# Side-chain swaps in a minibinder against a Fic family protein

The target is a Fic family protein from Euryarchaeota.

Target sequence: MEEFTIEEIIGYHKEIIENSDFEGDQGQAGEFLNYGNLDFTIEFSNNYTDPFEKAAYLLHGIAKGHPFVQGNKRLAFLLSSLVLWRTPECYTIISSKEENDAFVREIAKGNKTFEEVTIWLRTIVKKEL

Starting minibinder: MSKRTFSKKEIIFFFSLVVWLQFGLPDNEDEPDSKANDEYENLSPKQKAKTMKVVEKILEQNQ

This is the structural model for those sequences.
């Protein structure tokens, strides 16, 4: 299973923020509130062999942990999507934008546990292969 | 095979994902509001080009 590096994840953050239309994103690409939180979350996520647990750990840890000034929810969701898509099953998320936004906002507020996020991810995907 | 061609379904999935991430989430991560952008058909040609560049870079990193 391929592992994320912190450099790769910072690269994804920059791509999202540099190309967004949100005015509050300007100048925020790669800007940290807590670099150590991100580093730990990425390294610990590599201990999971279950792709849903790995995806959930990244989603929960980044959306709730707020390692960047901006784009934490967006980055967290992208990383979870990539983990699931990288599987041999090529899982893709089929839930609505509105459901995804609402759930991820609850994660950021601290209202969802790691286990709840894992269960949710299992319910919102479809096997493509 | 370490490198592979991406299917139309995969490209569509990532395009929809990136559209939502760039235009459909709130302007500020600290704000509770979210303003979803409309479908791909409502994007300007410039927005479509930006989105496709991001999709291409993500897919390149995941070959």
């Amino acid at each position: 299973m391929e592992e994320f590096t912190i450099e790769e994840i910072i690269g994804y953050h920059k791509e999202i923020i540099e190309n967004s239309d949100f005015e509050g994103d300007q100048g925020q690409a790669g800007e940290f509130l807590n670099y150590g939180n991100l580093d730990f979350t990425i390294e610990f996520s590599n201990n999971y062999t279950d792709p849903f647990e790995k995806a959930a750990y990244l989603l929960h840890g980044i959306a709730k942990g707020h390692p960047f000034v901006q784009g934490n929810k967006r980055l967290a969701f992208l990383l979870s999507s990539l983990v699931l898509w990288r599987t041999p099953e090529c899982y893709t998320i089929i839930s609505s934008k509105e459901e995804n936004d609402a759930f991820v906002r609850e994660i950021a507020k601290g209202n969802k546990t790691f286990e709840e996020v894992t269960i949710w991810l299992r319910t919102i995907v479809k096997k493509e292969l | 095979m370490s490198k592979r061609t991406f299917s139309k379904k995969e490209i569509i999935f990532f395009f929809s994902l990136v559209v939502w991430l760039q235009f459909g989430l709130p302007d500020n991560e600290d704000e509770p509001d979210s303003k979803a952008n409309d479908e791909y058909e409502n994007l300007s040609p410039k927005q479509k080009a930006k989105t496709m560049k991001v999709v291409e870079k993500i897919l390149e990193q995941n070959q």

All structures and changes in binding described here come from computation, not experiment.

## 1. L17H

Binder L17, in helix 1, rests against target F77. With histidine in its place, the mutant is a poorer predicted binder than the starting design, which remains the running best. It cannot be placed reliably on the target, so its contacts are unknown. A polar imidazole is probably a poor substitute for leucine against a hydrophobic ring.

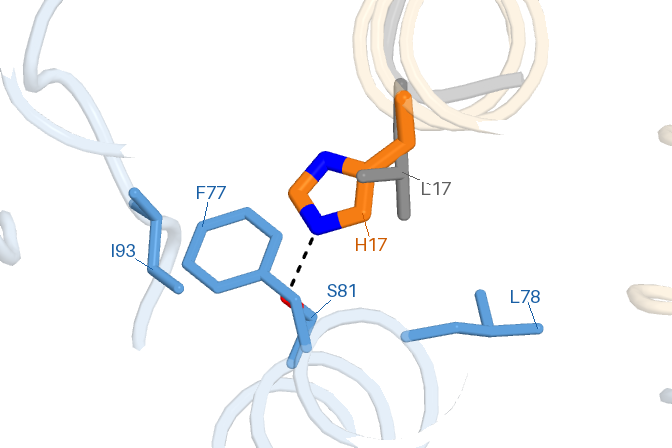
L17H, with the old side chain in gray, the new one in orange, and target F77, L78, S81 and I93 in blue. The close-ups each come from a single predicted structure, whose polar contacts are dashed; a bond that most other predictions lack is treated as absent in the text.

## 2. P32E

P32 lies in the loop between the binder's helices and only grazes target R105. Glutamate leaves predicted binding about the same, and the swap is set aside. E32 finds no lasting partner, which suggests that it mostly faces solvent. Elsewhere, binder D27 gains a salt bridge to target R74 while binder K57 loses its bridge to target E15.

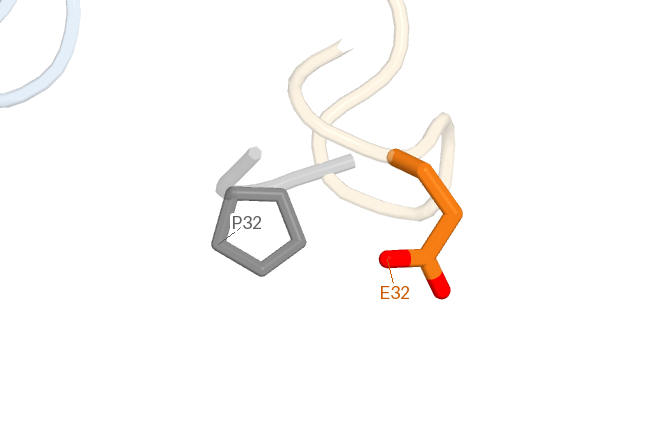
P32E, with the old binder laid onto the new pose and no target residue near enough to draw.

## 3. F23K

Near the end of helix 1, binder F23 leans on target D21. The lysine mutant underperforms in silico and is dropped. A positive charge beside aspartate sounds attractive, but there is no trustworthy model of the complex in which to look for a salt bridge. The broad face of the ring may be worth more here than a complementary charge.

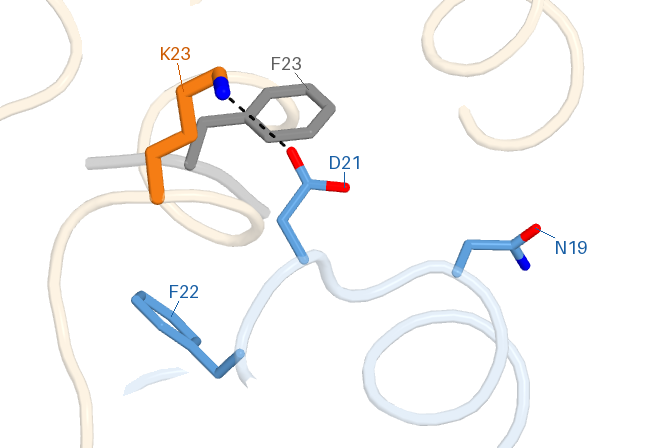
F23K beside target N19, D21 and F22.

## 4. K50L

Binder K50, in helix 2, makes only glancing contact with target N19 and D21. With leucine there, the design is expected to be a far weaker binder, so lysine stays. No dependable pose emerges, and the light original contacts do not explain so large a loss. Perhaps this polar, acidic patch favors a long, positively charged neighbor.

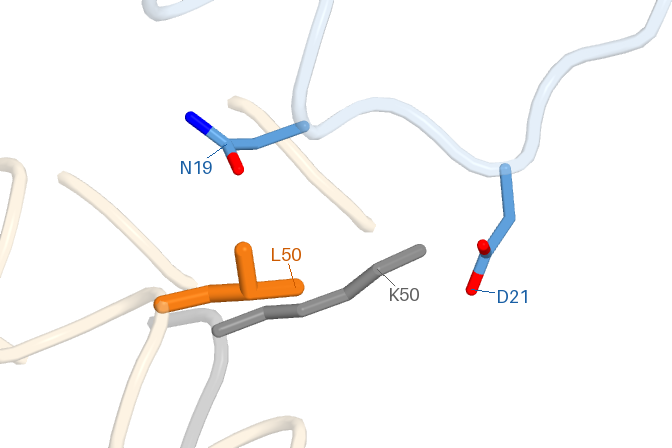
K50L with target N19 and D21.

## 5. L25D

Just past helix 1, binder L25 sits among target F22, R74 and D101. Aspartate is predicted to bind worse and is not kept. The mutant's position on the target is uncertain. The swap removes nonpolar surface and would put a carboxylate near target D101, costs that plausibly outweigh any attraction to R74.

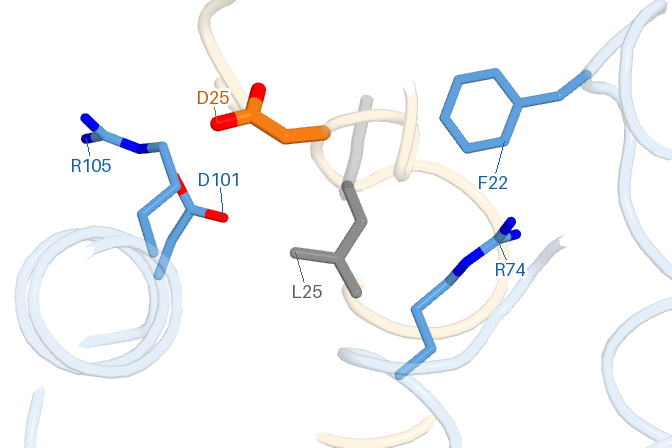
L25D among target F22, R74, D101 and R105.

## 6. E10Q

Binder E10, in helix 1, lies against target W85 and hydrogen-bonds to it. The glutamine mutant performs about as well in silico, leaving the starting design as the running best. Q10 loses the hydrogen bond but still touches target W85 and also reaches C90. Neither the charge nor that bond seems essential.

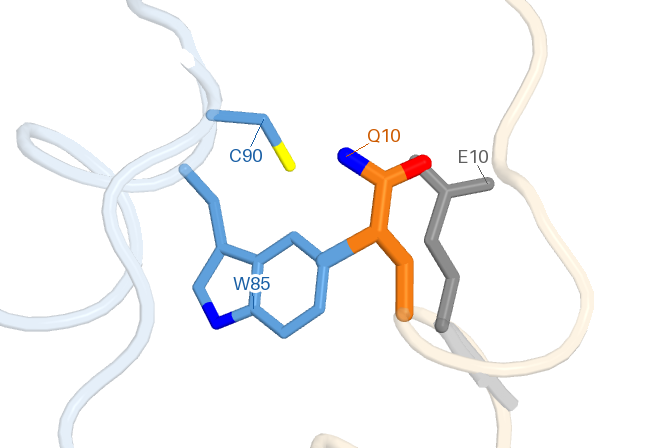
E10Q next to target W85 and C90.

## 7. Q22L

Binder Q22, in helix 1, contacts target N19 and hydrogen-bonds to its backbone. Leucine makes a far better predicted binder, and this mutant becomes the running best. L22 gives up that side-chain hydrogen bond and nestles against target I16, N19 and S20. Covering the hydrophobic I16 without having to desolvate an amide is the likely benefit. Contacts also appear farther away, including binder R4 against target W85 and a salt bridge from binder D27 to target R74.

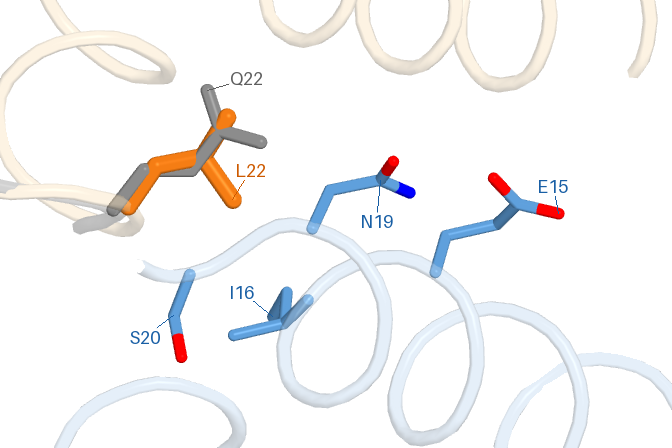
Q22L with target E15, I16, N19 and S20.

## 8. L22F

Phenylalanine now replaces the binder leucine that touches target I16, N19 and S20. The mutant is predicted to bind far worse than the running best, so L22 stays. F22 still meets I16 and N19 but misses S20, and in helix 2, binder V54 and I58 lose touch with target N19 and Y12, respectively. The ring appears too bulky, disturbing the fit of the neighboring helix.

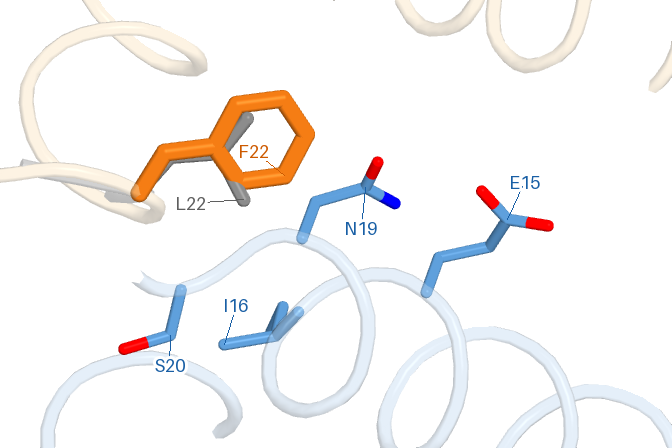
L22F with target E15, I16, N19 and S20.

## 9. A36D

A36, in the binder's loop, just brushes target K97. Aspartate makes no appreciable difference to predicted binding and is not carried forward. D36 forms no steady contact, although binder D38 now rests against K97. An opposite charge nearby probably counts for little unless the loop holds it in place.

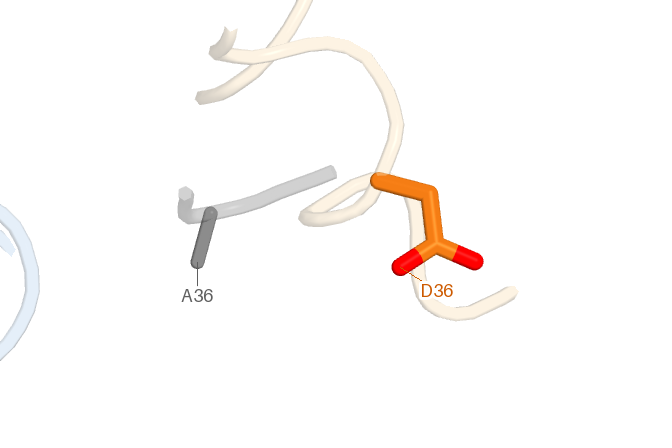
A36D, with the old binder superposed on the new pose and no target residue within drawing range.

## 10. S16E+L22Q

Both swaps fall in helix 1, where binder S16 skims target K97 and binder L22 contacts target I16, N19 and S20. The pair underperforms the running best in silico and is dropped. E16 still only skims K97, while Q22 recovers its hydrogen bond to the N19 backbone and loses I16 and S20. Given mutant 7, the return to glutamine is the likely cause; the effect of E16 alone is unknown.

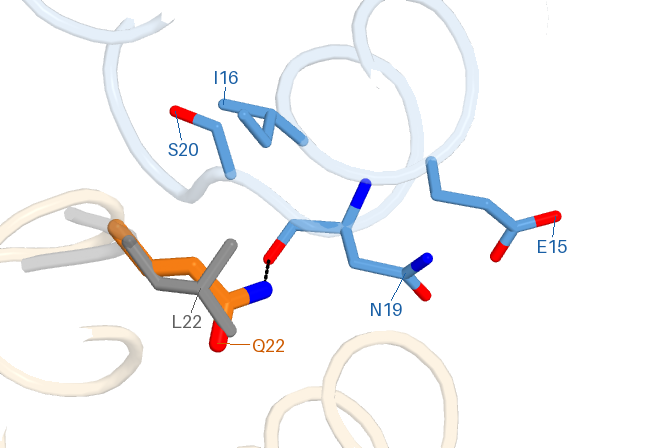
The L22Q swap beside target E15, I16, N19 and S20.

## 11. L22V+L25Y

In the running best, binder L22 meets target I16, N19 and S20, and binder L25 lies against target R74 and D101. This double mutant is expected to be a weaker binder, and both leucines stay. V22 retains only N19, and Y25 only D101. Valine may be too short and tyrosine too rigid for their sites, but the loss cannot be apportioned between them.

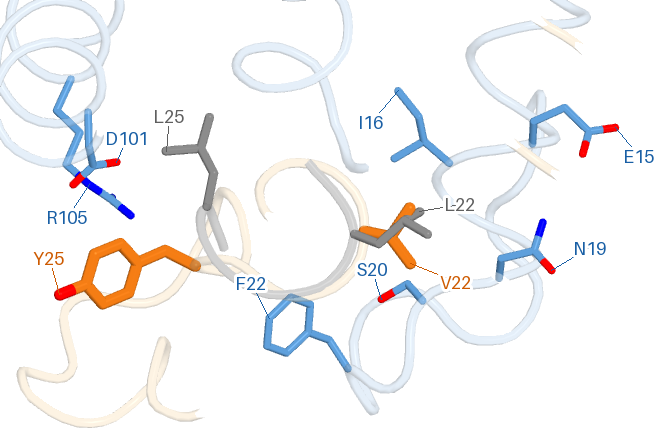
L22V+L25Y among target I16, N19, S20, F22, D101 and R105.

## 12. P26I+Q61M

Binder P26, in the loop, touches target F22 and hydrogen-bonds through its backbone to target R105; binder Q61, late in helix 2, rests on target Y12. Predicted binding is essentially unchanged, and neither swap is kept. I26 lies against R105, and M61 spans target E8 and Y12, but the salt bridge from binder D27 to target R74 disappears. Gains and losses may simply cancel.

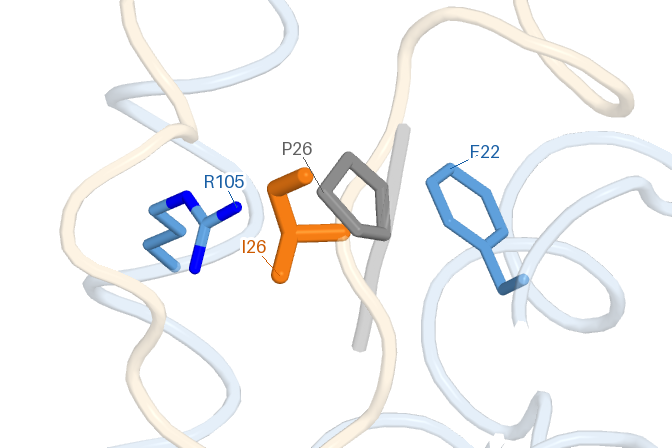
The P26I swap with target F22 and R105.

## 13. W20N+K50H

Binder W20, in helix 1, spreads across target F77, K97, N100 and D101. Binder K50 touches target N19 and, in the running best, forms a salt bridge with target D21. The mutant is a far poorer predicted binder and is discarded.

N20 keeps F77 and K97 and hydrogen-bonds to N100, but misses D101. H50 hydrogen-bonds to the N19 backbone and lacks the salt bridge. Binder L22 also loses target I16 and S20, and binder F23 loses target D21. The missing aromatic surface, the missing charge or both could be loosening this region.

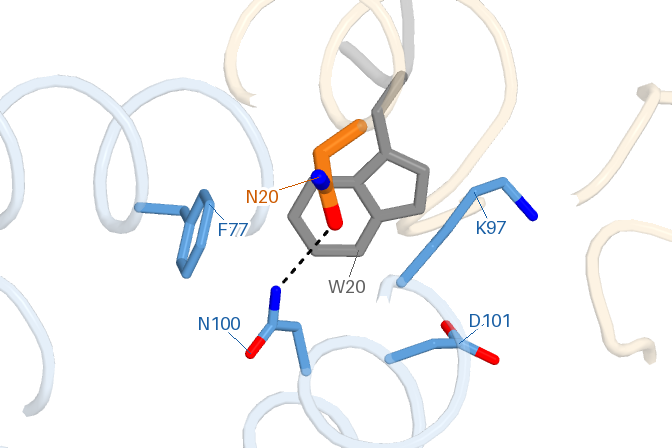
The W20N swap with target F77, K97, N100 and D101.

## 14. L22Y+G24W

Binder L22 fits against target I16, N19 and S20, while binder G24, at the end of helix 1, scarcely reaches target F22. With aromatics at both positions, the design is predicted to bind far worse, and the running best stands. Its pose is too uncertain to read. Crowding is plausible, as phenylalanine at position 22 already suggests, though the tryptophan may contribute too.

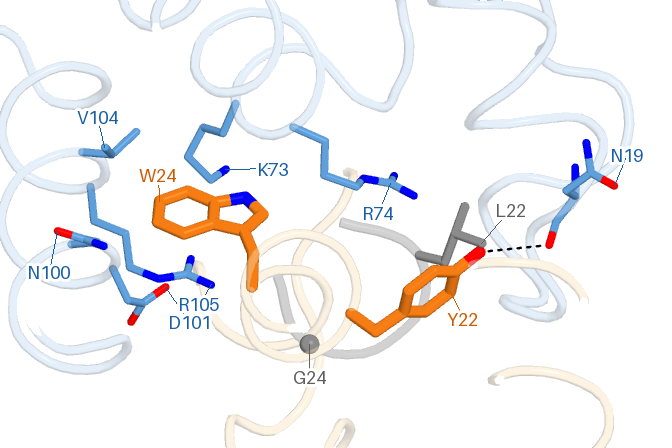
L22Y+G24W with target residues including N19, K73, R74, D101 and R105.

## 15. L25M

Binder L25 contacts target R74 and D101 from the start of the loop. Methionine outperforms it in silico, making Q22L+L25M the running best. M25 keeps both partners, adds target K73, and hydrogen-bonds through its own backbone to R74. A flexible, unbranched, nonpolar chain probably threads between these charged side chains more easily and lets the backbone settle. That reading also fits the poorer predictions for the mutants carrying aspartate or tyrosine here.

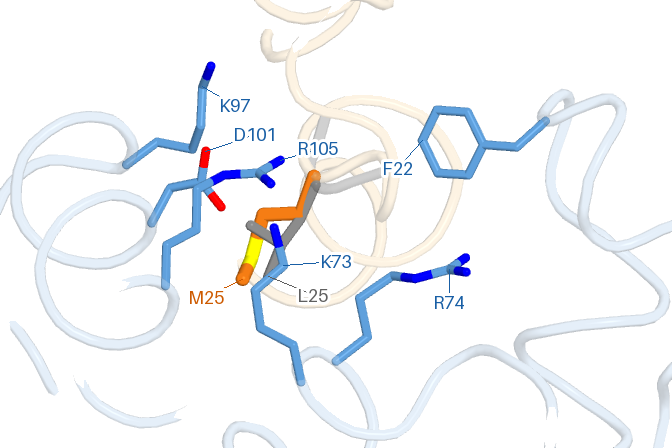
L25M among target F22, K73, R74, K97, D101 and R105.

## 16. F23V+K35D

Binder F23 lies on target D21, whereas K35, in the binder's loop, has no regular partner. Together the swaps give a poorer predicted binder and are left behind. V23 still touches D21 and D35 remains unengaged, so the contacts offer little explanation. Either the smaller surface of valine or extra negative charge in an already acidic loop could be responsible.

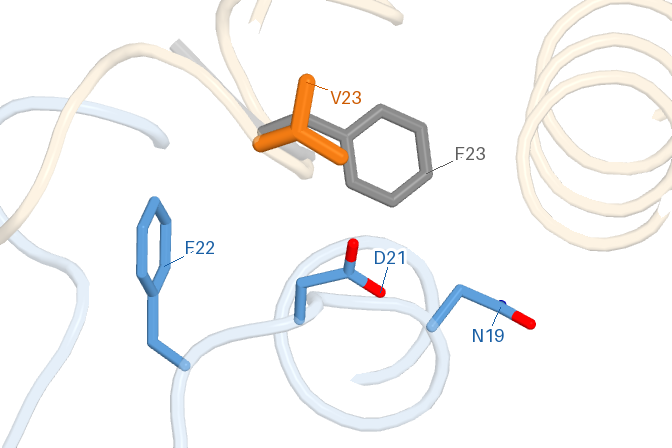
The F23V swap beside target N19, D21 and F22.

## 17. F13Y+N62Q

Binder F13, in helix 1, lies against strand residues T92 and I93 of the target. Binder N62, at the end of helix 2, hydrogen-bonds to target Y12 and R86 and touches W85. The mutant is expected to be a stronger binder, and both swaps join the running best.

Y13 preserves the ring's contacts and adds a hydrogen bond to the I93 backbone, while Q62 keeps the partners that asparagine had. Binder K9 gains a salt bridge to target E128, and binder E31 engages target F22 and the E23 backbone. The tyrosine hydroxyl is a tempting explanation, but glutamine's longer reach could also help, and neither swap is tested alone.

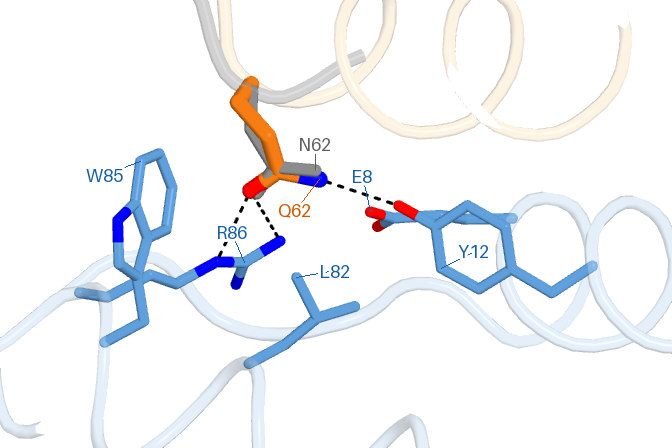
The N62Q swap with target E8, Y12, L82, W85 and R86.

## 18. K57F

Binder K57, in helix 2, runs alongside target E15. The phenylalanine mutant is predicted to bind about as well as the running best, so lysine is retained. F57 covers target G11, Y12 and E15, and binder K53 picks up a salt bridge to E15. The wider contact brings no evident benefit, perhaps because the ring remains partly exposed.

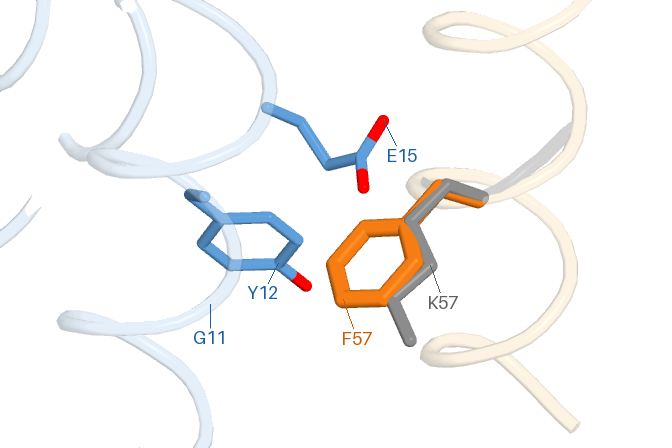
K57F against target G11, Y12 and E15.

## 19. W20F

In the running best, binder W20 rests on target F77 and K97. Phenylalanine roughly matches it in silico and is not adopted. F20 holds both contacts and also reaches target N100 and D101. An aromatic ring seems to be enough here, with no particular need for the indole.

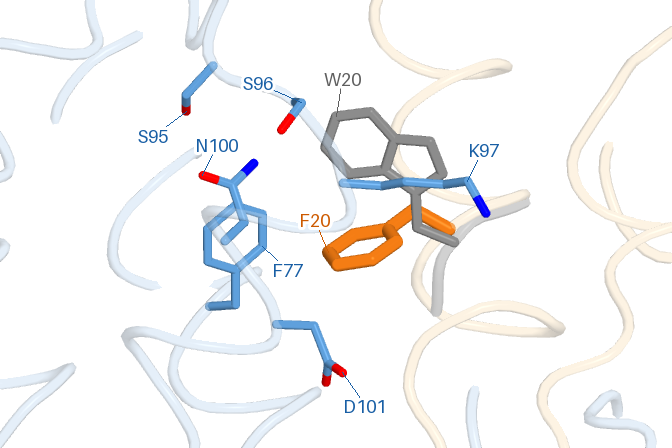
W20F with target F77, S95, S96, K97, N100 and D101.

## The best design and what this target wants

The overall best is mutant 17, which carries F13Y+Q22L+L25M+N62Q. It is a far better predicted binder than the start, and its interface is modelled with confidence.

Final sequence: MSKRTFSKKEIIYFFSLVVWLLFGMPDNEDEPDSKANDEYENLSPKQKAKTMKVVEKILEQQQ

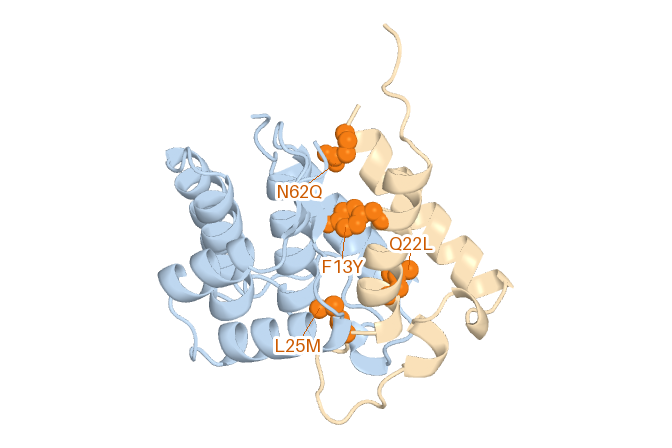
The whole final complex, with the target in pale blue, the binder in pale orange and the side chains that differ from the start as orange spheres.

The predictions favor a hydrophobic binder face, with F14, L17, W20, L21 and I58 covering target F77, L78, L82 and W85. Binder position 17 prefers leucine to histidine, and position 20 accepts tryptophan or phenylalanine. The clearest preference is for leucine at position 22, against target I16, N19 and S20, where both glutamine and phenylalanine are predicted to bind far worse. At binder position 25, flexible methionine is favored beside target R74 and D101.

Around that core, the predictions favor keeping binder F23 and K50 near target N19 and D21. They also favor binder Y13 and Q62 as a pair, the first hydrogen-bonding to the target's I93 backbone and the second to its Y12 and R86.

The swaps tried at binder positions 10, 26, 32, 36, 57 and 61 make little predicted difference, even when contacts are added. What the predictions argue against is aromatic bulk at position 22, replacing K50 with leucine, and putting polar or charged side chains at positions 17, 22, 23 or 25, even where the target offers an opposite charge nearby.